# Shaping a nanobody against a LAGLIDADG endonuclease protein

Our target is a LAGLIDADG homing endonuclease domain-containing protein from a marine sediment metagenome. The site is a face of beta strands, bordered by loops and helices. Every structure and every change in binding here comes from a model's prediction and scoring of the interface, not from measurement.

The target sequence: MCLEAYAAGIMDGDGSIQIQELHDRRTPVTKTRYRFIIYLAGCERAPIDLLCDQWGGGICETQTLTGRSYFKWWVMGDKATRFLEDILPYLVGKTDQALLALEFQHKDRDATDDKAMRARMRTLATRGKNSVTA

The starting nanobody: QVQLQESGGGSVQPGGSLTLSCAASGYISRNAEMGWFRQAPGKENEGVAAILLINGFKTYADSVKGRFTISRDNAKDTVYLRMNSLKPEDTAIYYCASRQDDLPTGRSTEYWGQGTQVTVSS

Here is the predicted structure of the unmutated complex.
């Protein structure tokens, strides 16, 4: 099994590639900041352990609002960039989101560029989910 | 800042159906969870149904499994609770809730609606 192909399949189905807007409550807001993050949630631990063992990041076990256990995995920064680069050849549904995230990580940016890139990422994420119903 | 507004409550006979809606105003993260709680008089809040927005994963309380269905409309930031085969014990105020996590800080913010009454009586 090619682990990168497996991870791409999981990301296409259950993952999210996000540019997040940050508001720091401990510091007066003088500048909006933006962060690239990869996020995955699932009811089974084993796939998440495989991703974390290979690409790092954080794992959290939590409960849904109804009290059912589930797991979150996230990765940021250089590790997230490496993850996307590794799985990009195998992505089908989230290729455009991955390419945009890599662009976000590699260019000199200001807050205006970051805001526009976040808006575009949100549009791509909505289009990906709606493509199943078209 | 997120505000949640429920609609669709009312009175029905046992065996009837209702669909509750929860519309979110403001930004809802794709990391968010949305769901429904209910509180009957003199009882503690019970989580009824929840959906993770990232992948559509759904969970239900055992007491409603097979009768209730949670769903969402991605275009409108709206979740629905379709309630079939209603019983008198389903009588409660139903609240919409959203939990938004700020990974990796571990912080979590919960938003609650004002509630909508559902009454099941013959």

Numbering runs sequentially along each chain, with no antibody scheme. At the start, binder N31, I54 and L103 gather around target Y39, while binder E33, F37 and A50 surround target L65. Binder D101 and D102 form salt bridges with target K72 and R35. Every change is made to the nanobody's working design, the best version so far.

## Trial 1

With E33I/I54F/P104M, predicted binding is sharply reduced, and the model cannot place the nanobody reliably. Isoleucine cannot make binder E33's hydrogen bond to the target L65 backbone, and phenylalanine may crowd target S16 and Y39, but neither explanation is isolated.

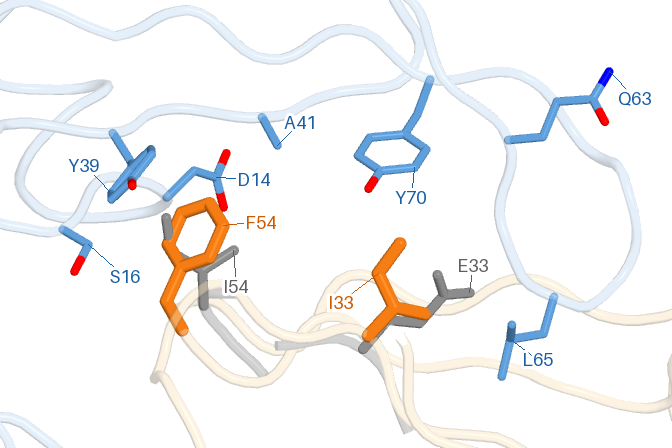
I54F and E33I near target S16, Y39 and L65, with old side chains gray, new ones orange and target residues blue. Dashes in these pictures mark polar contacts in a single prediction; some don't hold up in repeat predictions, and the text doesn't count them.

## Trial 2

Y27Q/I54K/R107W is computed to be highly unfavorable, again without a dependable pose. Binder Y27 gives up its ring beside target R122, and a charge replaces hydrophobic I54 near target Y39 and K129, a plausible mismatch.

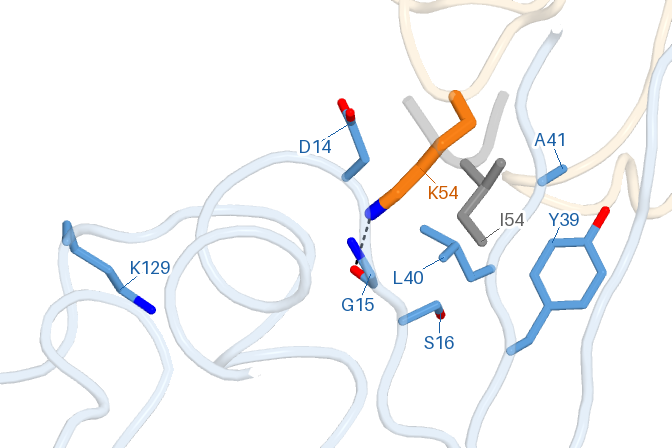
I54K with target S16, Y39 and K129.

## Trial 3

N31T/P104E is inferior by the score. Binder T31 still touches target Y39 but loses the hydrogen bond to Q18. Binder E104 trades proline's contacts with target W74 and M76 for a salt bridge to R35, which apparently does not cover the losses.

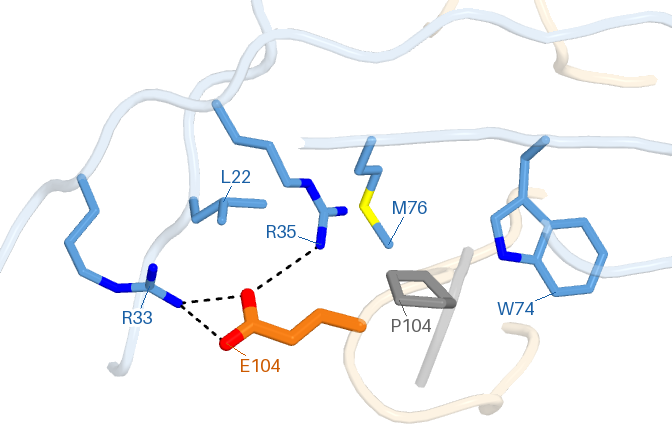
P104E with target R35, W74 and M76.

## Trial 4

With R30E/K58I/T109Y/E110L, predicted binding is improved, and this becomes the working design. In CDR1, R30 sits near the like charge of target K129, whereas E30 forms salt bridges with target R118 and R122. Binder I58 gains contact with target T133, while Y109 and L110 only graze the target. The charge reversal is an appealing explanation, though the changes share the credit.

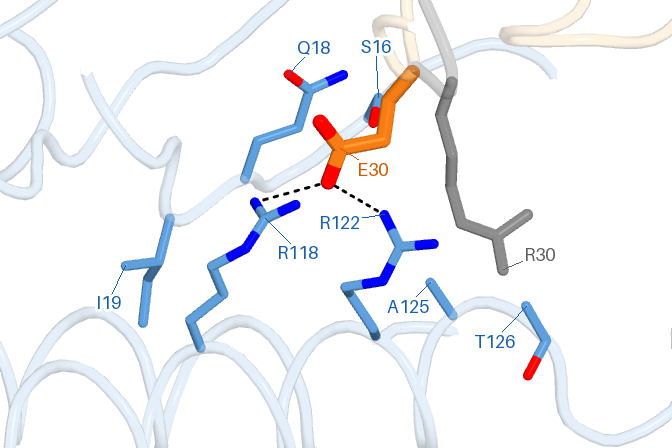
R30E with target R118 and R122.

## Trial 5

G35K/I51V/T59S/L103D reduces predicted binding severely, leaving the pose uncertain. Aspartate would bring a charge where binder L103 meets the rings of target Y39 and W74, and lysine adds bulk near target L65. Either could be costly.

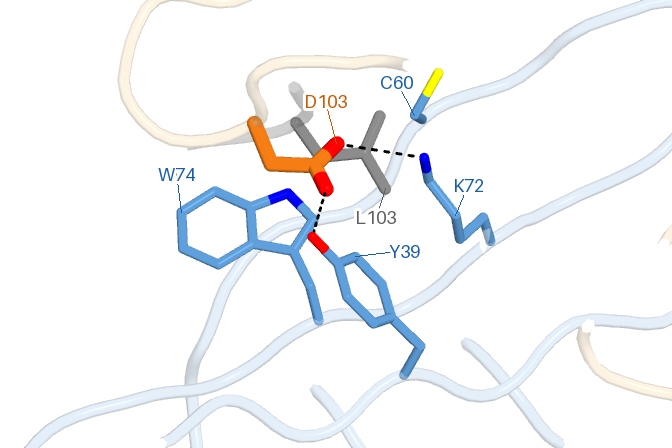
L103D with target Y39 and W74.

## Trial 6

F57Q/R99Q/D101Y is computed to be unfavorable. Binder F57's contacts with target C43 and R68 disappear, as do binder R99's hydrogen bonds to target Q63 and Y70; both glutamines merely brush the surface. Binder Y101 hydrogen-bonds to target Y70 but cannot keep the K72 salt bridge.

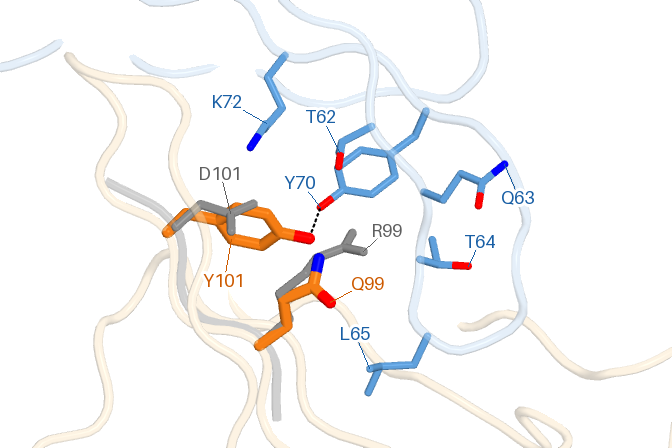
D101Y and R99Q with target Q63, Y70 and K72.

## Trial 7

G35R/I51M/L52F leaves predicted binding essentially unchanged, so the working design stays. The binder's new R35 bonds to the target Q63 backbone, and binder F52 reaches beyond target Y70 to T62 and T64. But the pose shifts, and binder E30's bridge to target R118 is lost, so gains and losses may cancel.

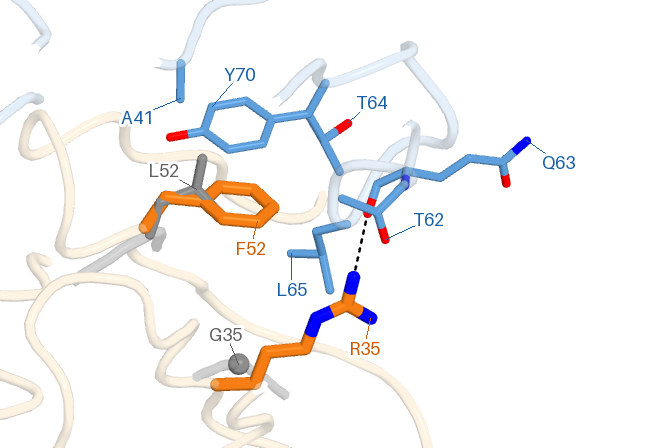
L52F and G35R with target T62, Q63, T64 and Y70.

## Trial 8

N55H/T59S/P104Y is inferior by the score. Binder H55 moves its hydrogen bond from the target A41 backbone to that of D14, and binder S59 preserves the bonds to target T64 and T66. Binder Y104 leaves target M76 for R35. These contacts do not clearly explain the decline.

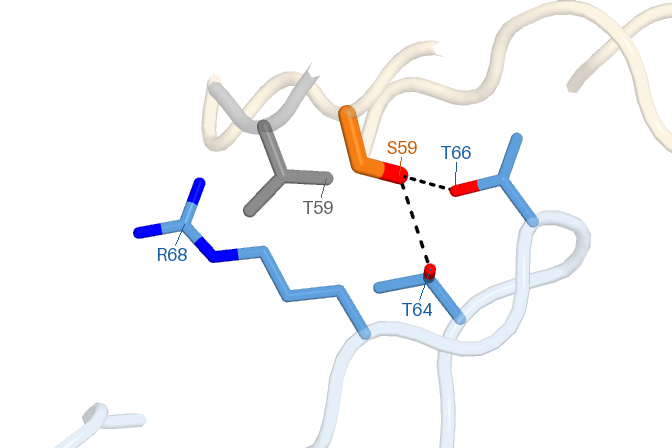
T59S with target T64, T66 and R68.

## Trial 9

For Y27K/I54A/L110A, predicted binding is greatly reduced. Binder K27 hydrogen-bonds to target H23, while the small A54 keeps Y39 but meets S16 only through a backbone bond. The pose shifts and binder E33 loses its hold on target T64 and L65, so the damage seems to spread beyond the changed residues.

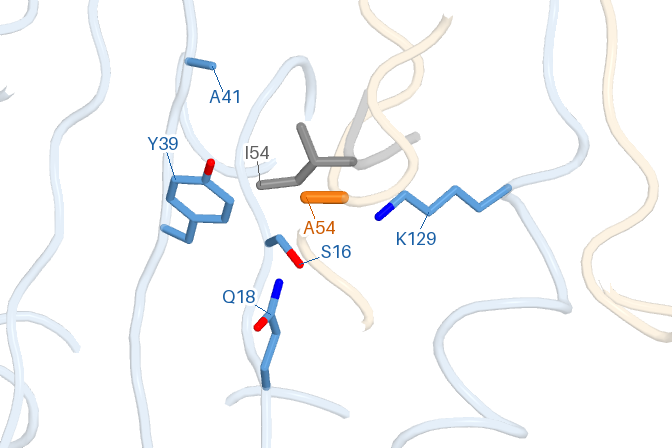
I54A with target S16 and Y39.

## Trial 10

N31I/F57A/T59D/L103I is computed to be unfavorable. Binder I103 extends to target I37 and M76, and binder D59 gains a salt bridge with target R68 while losing the T64 bond. Binder I31 and A57 lose steady contact altogether, which may outweigh those gains.

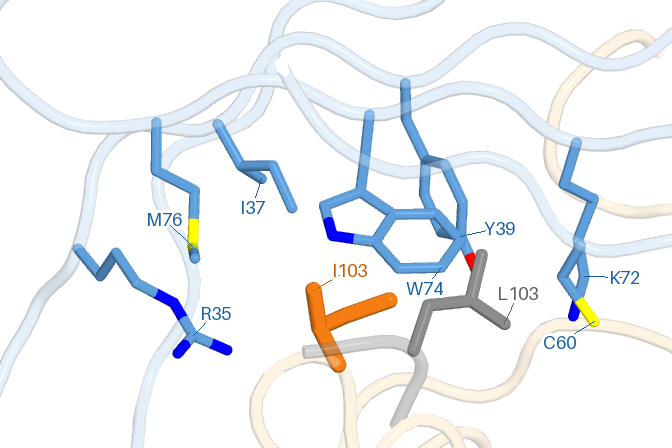
L103I with target I37, Y39, W74 and M76.

## Trial 11

Y27N/L52I/T59S/P104Y reduces predicted binding. Binder I52 and S59 keep their predecessors' contacts, but N27 lets go of target H23, and Y104 again exchanges target M76 for R35. CDR1 also loses its links to target R118 and Q18, a possible cause.

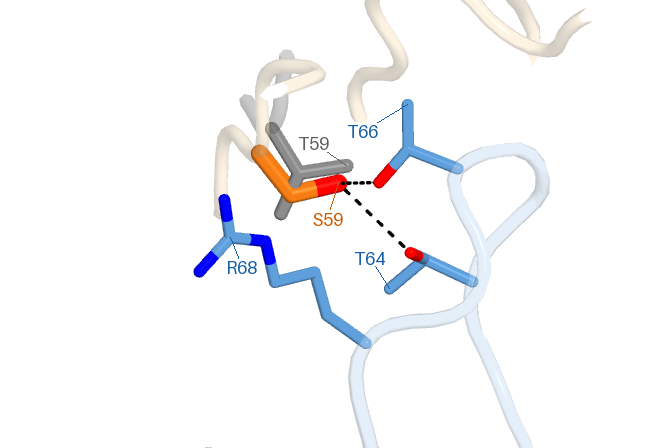
T59S with target T64, T66 and R68.

## Trial 12

G35N/F57D/T59V/P104L is far inferior by the score, with no trustworthy placement. Valine lacks the hydroxyl with which binder T59 can bond to target T64 and T66, and aspartate removes the ring lying against target C43. We cannot separate these effects from the others.

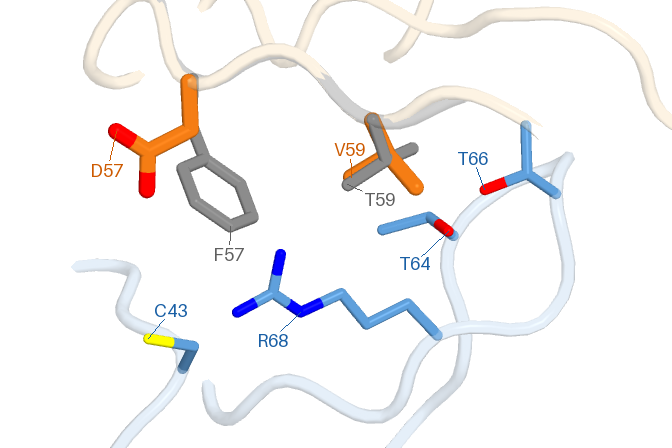
T59V and F57D, laid onto the earlier design's pose, with target C43, T64, T66 and R68.

## Trial 13

With L103I/T105R, predicted binding is about the same, and neither change is kept. Binder I103 rests against target Y39 and W74 just as leucine does, and position 105 has no steady partner before or after.

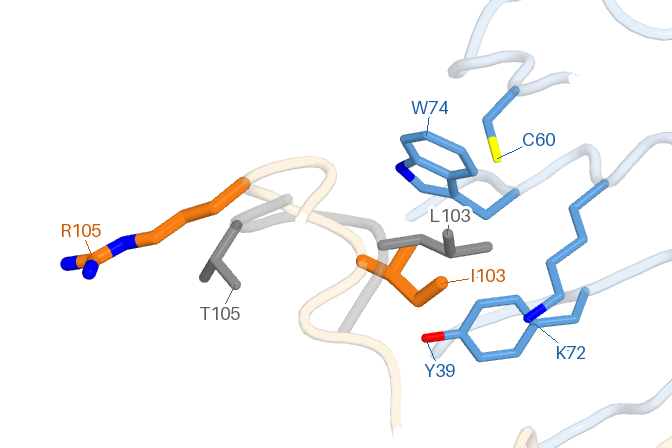
L103I and T105R with target Y39 and W74.

## Trial 14

I54V/T59L is computed to be unfavorable. The shorter binder V54 keeps target Y39 but no longer reaches S16. Binder L59 touches target T64 and R68 but forfeits the hydrogen bonds to T64 and T66. Both losses plausibly matter.

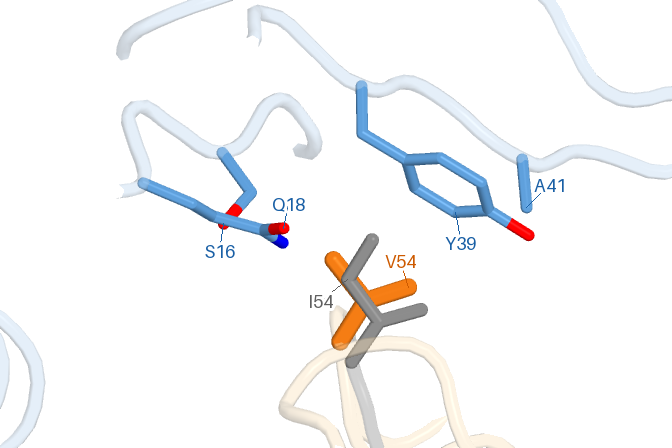
I54V with target S16 and Y39.

## Trial 15

S29D/L103I/T105R is superior by the score and becomes the working design. Where serine has no steady contact, binder D29 takes over the salt bridge to target R118, and binder E30 now bonds to target S16. Binder I103 adds target C60 and K72, although binder R105 sits near the like charges of target R33 and R35. Since trial 13 differs only in lacking S29D, the aspartate appears to make the difference in this background.

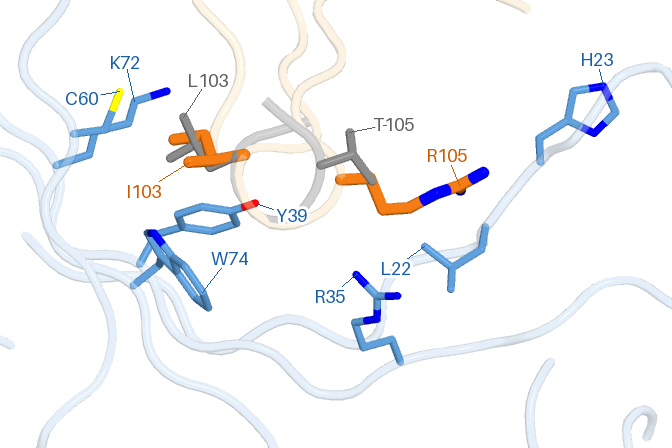
L103I and T105R with target R35, Y39, C60, K72 and W74.

## Trial 16

With G35N/L53F/I54V, predicted binding is strongly reduced. Binder N35 settles against target L65, and the backbone of binder F53 bonds to target K129. However, V54 loses isoleucine's contacts with target G15, L40 and A41, and binder E30 leaves target S16. Thinner packing here may contribute.

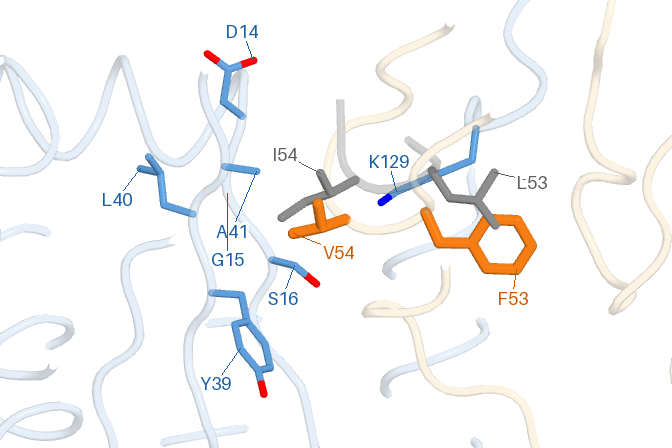
I54V and L53F with target G15, S16, Y39, L40, A41 and K129.

## Trial 17

A50L/I103L is inferior by the score. Binder L103 keeps the same partners as isoleucine. Binder L50 reaches target T64 as well as L65, but binder T59 loses its hydrogen bonds and F57 leaves target C43. The bulkier residue 50 may be displacing its CDR2 neighbors.

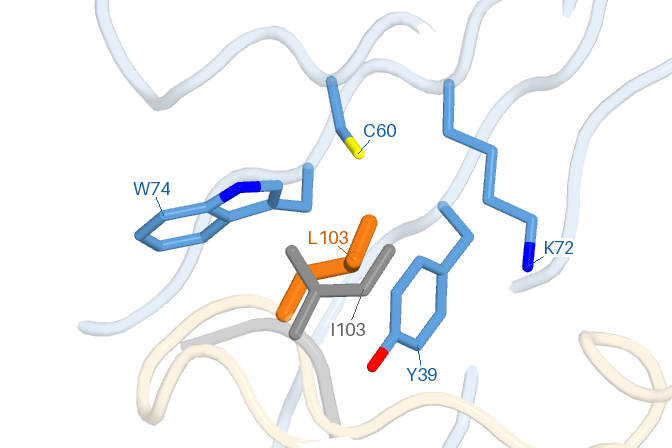
I103L with target Y39, C60, K72 and W74.

## Trial 18

L53I/I103P is computed to be favorable, and we carry it forward. Binder I53 drops a marginal contact with target K129, while P103 keeps target Y39, C60 and W74 but not K72. The contacts do not explain the gain. Proline beside P104 might stiffen CDR3 in a suitable shape, but it is not tested alone.

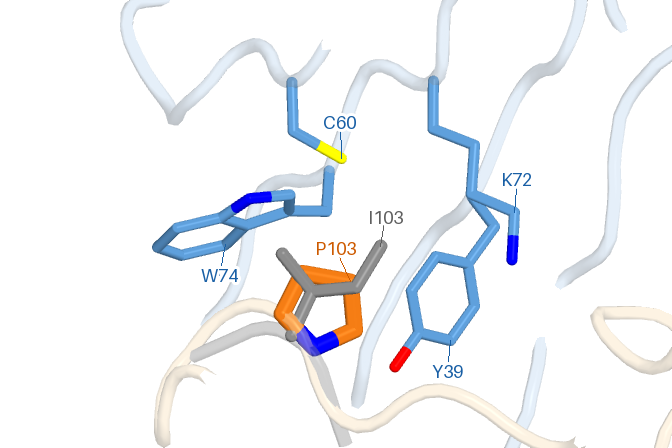
I103P with target Y39, C60, K72 and W74.

## What this target wants

The best design is that of trial 18, carrying S29D/R30E/L53I/K58I/L103P/T105R/T109Y/E110L. Its modelled interface is confident, and its predicted binding is greatly improved over the start.

The final sequence: QVQLQESGGGSVQPGGSLTLSCAASGYIDENAEMGWFRQAPGKENEGVAAILIINGFITYADSVKGRFTISRDNAKDTVYLRMNSLKPEDTAIYYCASRQDDPPRGRSYLYWGQGTQVTVSS

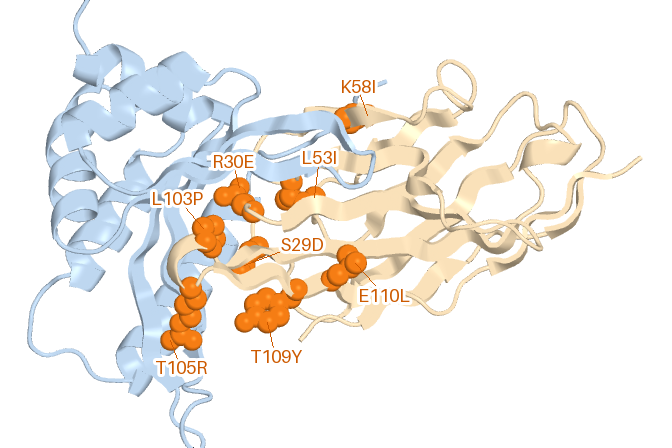
The whole final complex, with the target pale blue, the binder pale orange and side chains that differ from the start as orange spheres.

The predictions favor nonpolar side chains around target Y39 and W74: isoleucine at binder 54, proline at 104, and proline or an aliphatic residue at 103. Every variant replacing I54 or P104 scores lower, though always with other changes alongside.

They also favor acids on this basic face. Binder D101 and D102 pair with target K72 and R35, and acids at binder 29 and 30 accompany gains, although their bridges to the target's helical arginines do not persist in the final model.

Around target Q63 to R68, the favored arrangement has binder E33 and R99 bonding to the backbone, a small A50 beside target L65, and a hydroxyl at binder 59. The rings of binder Y27 and F57, along with N31 and N55, complete the interface.

The predictions argue against shrinking, enlarging or charging binder 54, putting aspartate at 103, or giving up established contacts for a new salt bridge. Because the changes come in groups, these remain inferences about individual positions.